Designing a nanobody against a TRAM domain-containing protein

The site on this TRAM domain-containing protein poses a mixed chemical problem. Its strands expose backbone groups and hydrophobic side chains among lysines, an arginine and several glutamates. A binder has to cover the nonpolar surface while offering partners to the polar groups it shields from water.

Target sequence: MEDQVDEEVKNERVHRLITLNDQLAKEYASRFEGEVLEVIPEEHITEGNQENLIAGYTDNYLRVVFEGSDELIGKLVKVKITKAGYPHNEGQFVRVLEEQLS

Starting nanobody (VHH) sequence: QVQLVESGGGLVQPGGSLRLSCAASGFTLSNYQLTWVRQAPGKGPEWIALIYGSFGNYRTDSTKGRFTISRDNAKNTLYLQMTSLKPEDTALYYCAKPEDDTGDFDYRGPGTQVTVSS

Numbering runs sequentially along each chain, not by an antibody scheme. All structures and outcomes here are computed predictions of the interface, not measurements. Each trial makes replacements in the template, the best nanobody so far.

In the starting design, CDR1 lies along target residues F93 to V96, CDR2 reaches the region around target E67, and CDR3 faces target K78, K80 and R95.

Trial 1 combines Q33F and D100Q. Binder Q33 rests against target F93 and shares a backbone hydrogen bond with target V94, while binder D100 forms a salt bridge with target R95. Predicted affinity decreases sharply, and the variant has no reliable placement on the target. Added bulk, lost charge or both could be responsible.

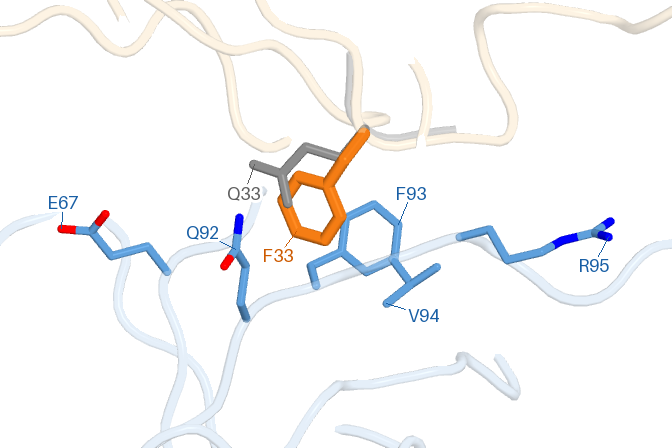
Q33F, overlaid on the template's pose near target F93 and V94, with the old side chain gray, the new one orange and target residues blue. Dashes in these pictures mark polar contacts in a single prediction; some don't hold up in repeat predictions, and the text doesn't count them.

Trial 2 makes Y32P and F105L. Binder Y32 lies against target R95 and hydrogen-bonds to it, whereas binder F105 only grazes target Q92. The pair is predicted to weaken binding greatly, and no dependable pose emerges. Proline removes both the phenol and a backbone NH and may distort CDR1, though its effect is not isolated.

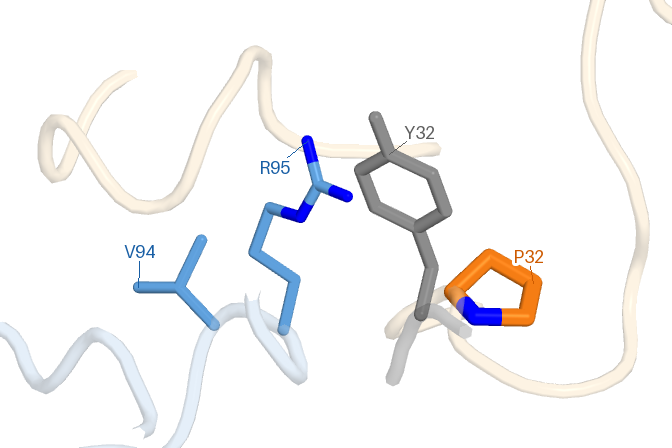
Y32P, overlaid on the template's pose beside target V94 and R95.

Trial 3 is N31R. Binder N31 hydrogen-bonds to target E98 and pairs backbone to backbone with target V96. The variant is far inferior by the score, with an uncertain pose. Arginine might seem a good partner for a glutamate, but its charge may be unwelcome so near target R95.

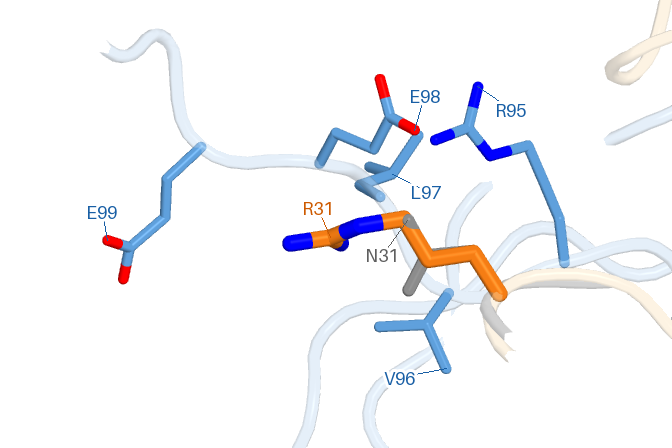
N31R, overlaid on the template's pose along target R95 to E99.

Trial 4 changes CDR3 with P98A, D101N and F105Y. Binder P98 sits against target V94, D101 pairs with target K78, and F105 brushes target Q92. Together they are predicted to impair binding. The new contacts are uncertain, but a looser loop and a lost salt bridge are plausible costs.

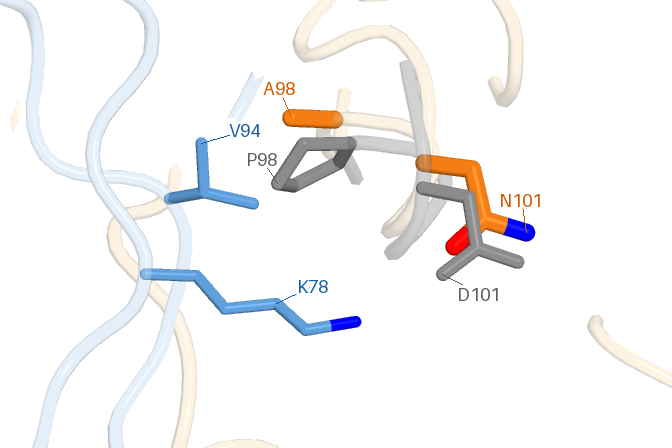
D101N and P98A with target K78 and V94.

Trial 5 makes T102Q, where the threonine lightly touches target G34, V36 and K80. Predicted affinity decreases steeply, and the nanobody cannot be placed with confidence. Such faint contacts do not explain the loss, although a short, branched residue may help shape the loop.

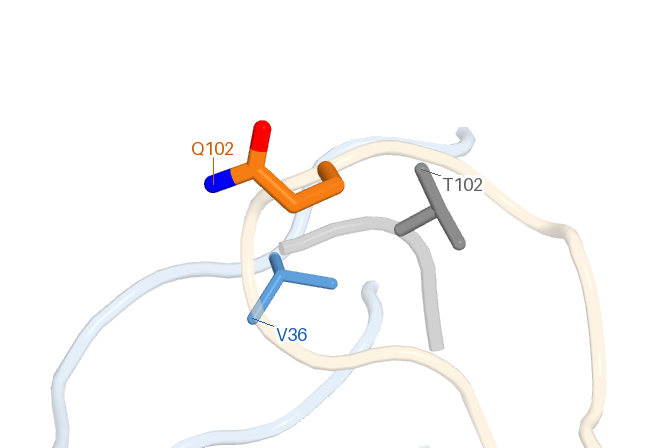
T102Q, overlaid on the template's pose near target V36.

Trial 6 tests Q33F alone, at the glutamine that meets target F93 and V94. It is predicted to impair binding severely, again without a trustworthy pose. This replacement is therefore harmful even with binder D100 intact, perhaps because a rigid ring cannot fit where the two backbones meet.

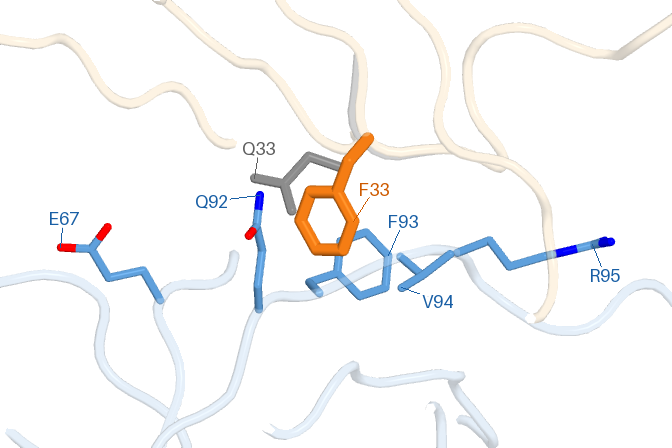
Q33F, overlaid on the template's pose near target E67 and Q92 to R95.

Trial 7 pairs Y52I with N57R in CDR2. Binder Y52 contacts target L72, F93 and V96, and binder N57 hydrogen-bonds to target E67. The pair is predicted to strengthen binding, and both replacements enter the template. Binder I52 lies against target E67, G68 and F93, while binder R57 runs along E67 and forms a salt bridge with it. Binder F55 gains contact with that glutamate too. The charge pair probably helps, but the smaller residue at 52 may also contribute.

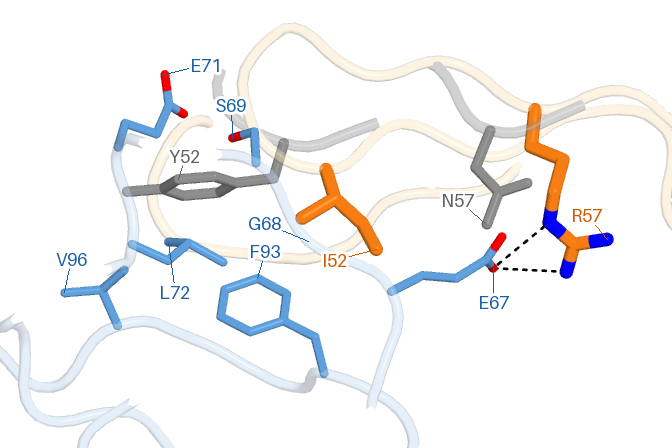
Y52I and N57R with target E67, G68, L72, F93 and V96.

Trial 8 introduces S54R and D104E. Binder S54 skims target S69 and E71, and binder D104 forms a salt bridge with target K80. By the score this variant is far inferior, and its pose is unresolved. Arginine may crowd CDR2, or the longer acid may misplace its charge.

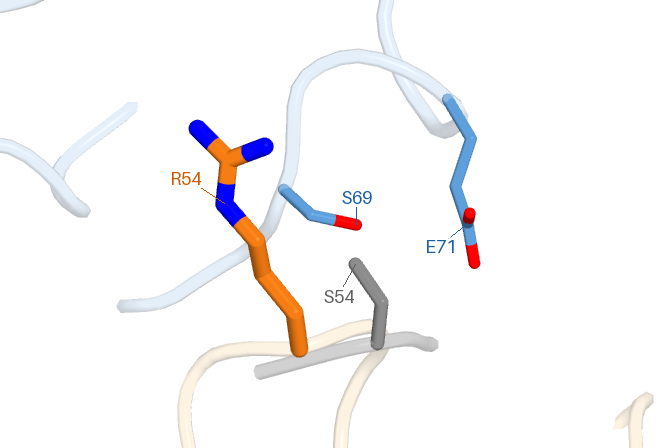
S54R, overlaid on the template's pose beside target S69 and E71.

Trial 9 repeats N31R in the current template, where the asparagine still bonds to target V96 and E98. Predicted affinity again decreases greatly, with no credible placement. The changes in CDR2 evidently do not make up for arginine here.

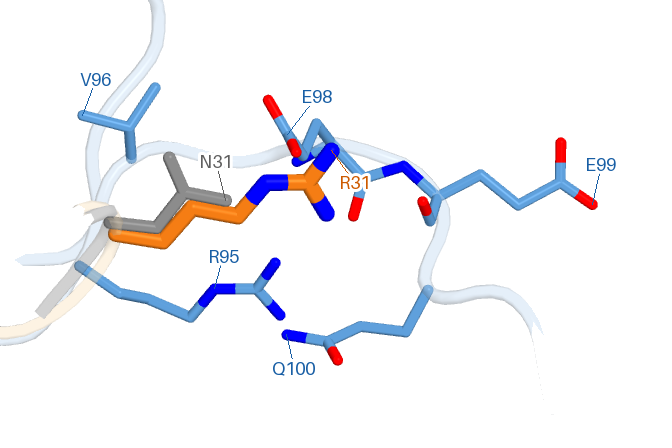
N31R, overlaid on the template's pose near target R95, V96, E98 and E99.

Trial 10 is F55Y, at a ring resting on target N52 and E67. It is predicted to improve binding and joins the template. Tyrosine keeps both contacts and adds a hydrogen bond to target E67, so its hydroxyl likely suits this polar patch.

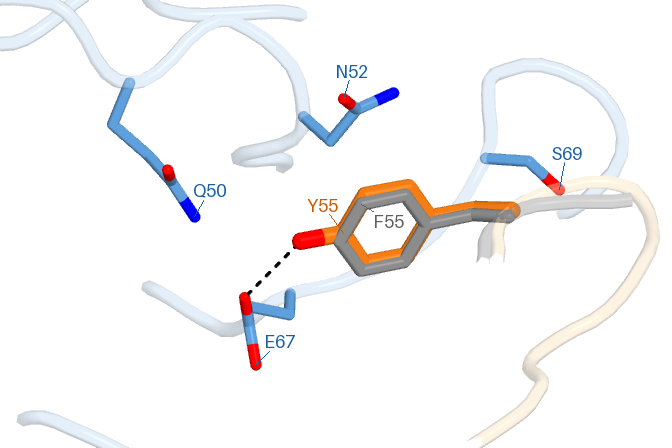
F55Y with target Q50, N52, E67 and S69.

Trial 11 combines Y55N and E99A. Binder Y55 has the contacts just described, and binder E99 makes only glancing contact with target V94. The combination is predicted to weaken binding greatly and yields no reliable pose. Asparagine can hydrogen-bond but may lack the ring's reach and surface. Removing a CDR3 charge could also matter.

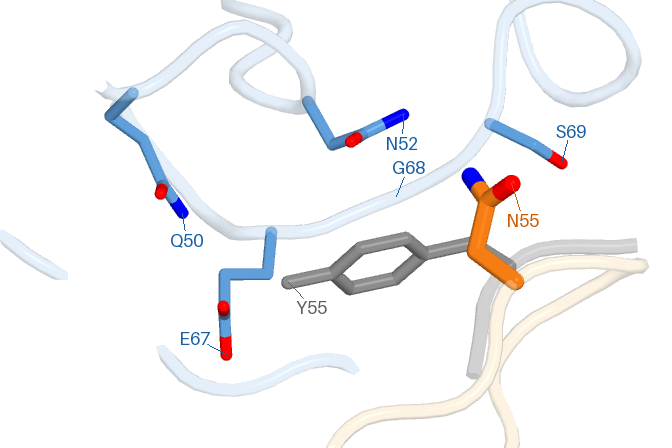
Y55N, overlaid on the template's pose near target N52, E67 and S69.

Trial 12 makes R57H and D104P, at residues that form salt bridges with target E67 and K80, respectively. The result is far inferior by the score. The nanobody adopts a different pose, with H57 against target R13 and L17, and P104 just reaching target Q23. Losing both charge pairs may undo the original arrangement.

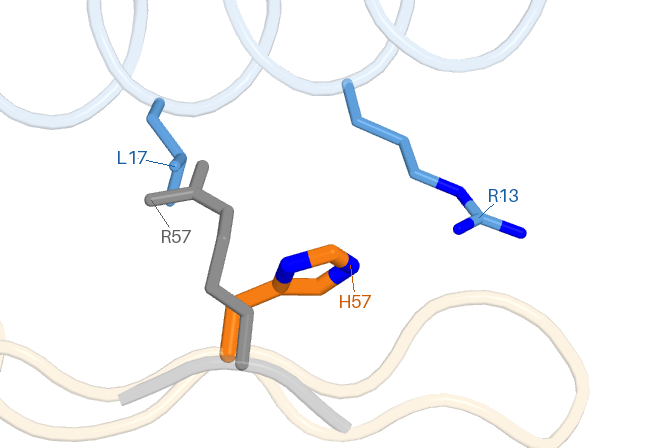
R57H near target R13 and L17, with the template overlaid on the new pose.

Trial 13 is D101G, at the partner of target K78. Predicted affinity decreases sharply. Glycine has only a faint contact with target V36, which suggests that the salt bridge matters, although added loop flexibility may share the blame.

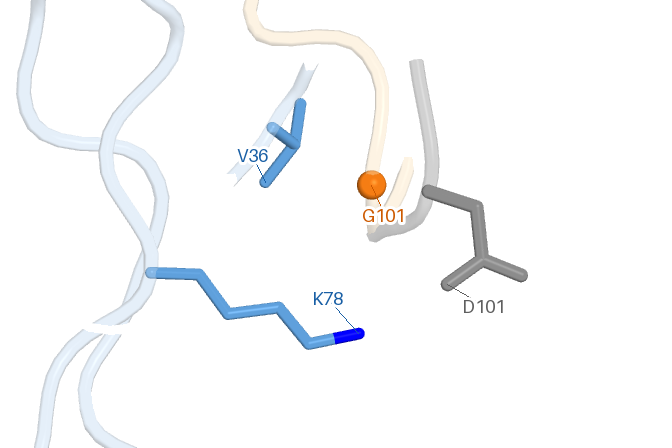
D101G with target V36 and K78.

Trial 14 makes L34M, at a CDR1 residue with no persistent target contact. Predicted binding is essentially unchanged, and the template keeps leucine. Methionine does not engage the target either, so this seems a neutral hydrophobic exchange.

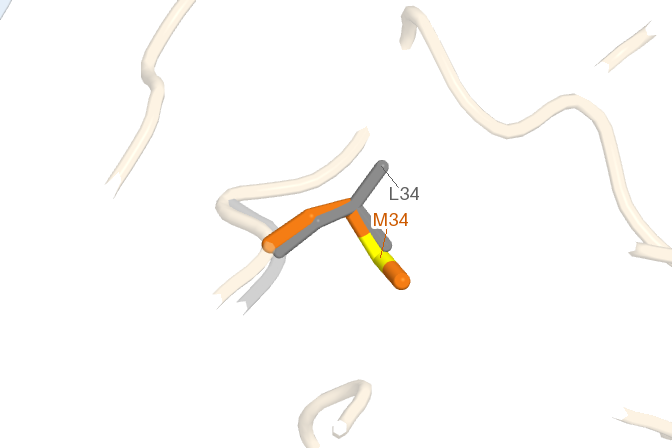
L34M, with no target residue near enough to draw.

Trial 15 combines L29F, N31Y and Y58N. Binder L29 and Y58 have no lasting target contacts, while N31 rests on target V96, bonds to its backbone and hydrogen-bonds to target E98. Predicted affinity increases, and all three enter the template. Binder Y31 keeps the backbone bond, gives up target E98 and lies against target V96 and E99. Binder F29 and N58 remain off the interface. Elsewhere, binder L50 gains contact with target E67 as I52 loses it, and binder Y55 adds contact with target S69 and a hydrogen bond to the backbone of target N52. The broader packing at 31 may help, but so may indirect effects of the other two replacements.

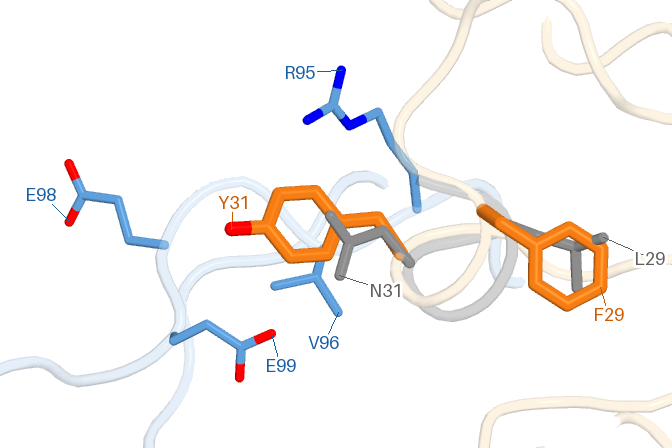
N31Y and L29F with target R95, V96, E98 and E99.

Trial 16 is Y55H. The tyrosine touches target N52, E67 and S69 and hydrogen-bonds to the first two. Predicted affinity stays about level, so the template retains tyrosine. Histidine keeps the packing and the bond to target E67, adds contact with target G68, and bonds to the backbone of target E51 instead of N52. Binder I52 also regains target E67, and the backbone of binder G103 bonds to target Q92. Either polar ring appears to serve.

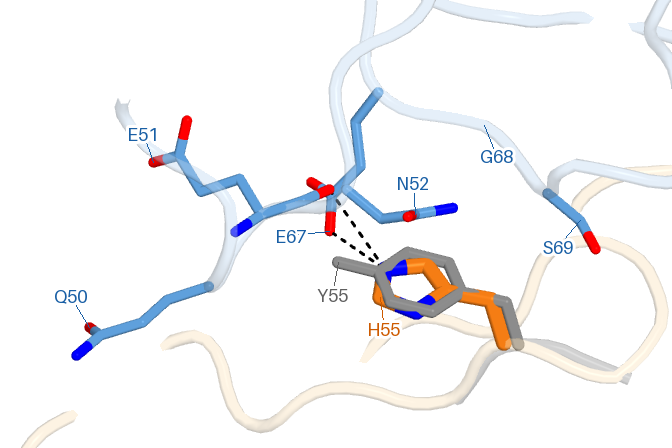
Y55H with target E51, N52, E67, G68 and S69.

Trial 17 pairs Y32F with R57W. Binder Y32 contacts and hydrogen-bonds to target R95, and binder R57 touches target E51 besides its salt bridge with target E67. These replacements are predicted to impair binding severely. Binder F32 still touches target R95 but loses the hydrogen bond, and binder W57 lies on target E67 and G68 with no charge to offer. Binder Y55 loses both hydrogen bonds and L50 its contact, although D100 gains packing against target R95. Packing alone seems a poor substitute for these polar interactions, but the loss cannot be assigned to either replacement.

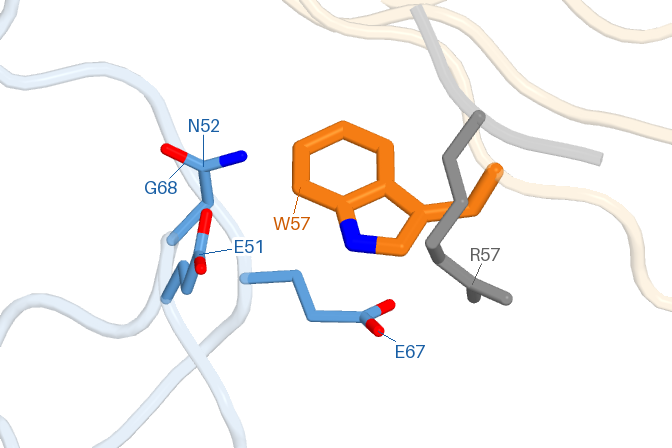
R57W with target E51, N52, E67 and G68.

The best design is that of trial 15, carrying L29F, N31Y, Y52I, F55Y, N57R and Y58N. It is far superior to the start by the score, and its interface is predicted with confidence.

Its sequence: QVQLVESGGGLVQPGGSLRLSCAASGFTFSYYQLTWVRQAPGKGPEWIALIIGSYGRNRTDSTKGRFTISRDNAKNTLYLQMTSLKPEDTALYYCAKPEDDTGDFDYRGPGTQVTVSS

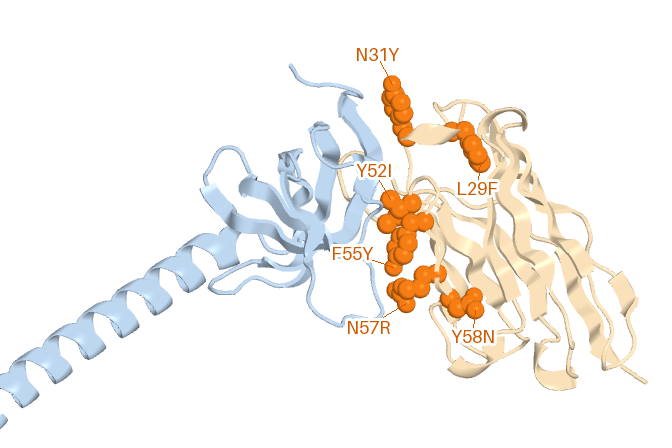
The whole final complex, with the target pale blue, the binder pale orange and side chains that differ from the start as orange spheres.

The predictions favor a binder whose CDR1 pairs with the backbone of target V94 and V96, with tyrosine at 31, tyrosine at 32 against target R95, and glutamine at 33 over target F93. In CDR2 they favor surrounding target E67 with a hydrogen-bonding ring at 55, tyrosine or histidine, and arginine at 57, accompanied by isoleucine at 52. In CDR3 they favor aspartates at 100, 101 and 104, facing target R95, K78 and K80 respectively, along with proline at 98 and threonine at 102.

The clearest things to avoid in the binder are arginine at 31, phenylalanine at 33, glycine at 101 and glutamine at 102, each predicted to weaken binding greatly on its own. Combinations that introduce proline into the contacting loops, remove the ring at 55 or give up a salt bridge are also disfavored.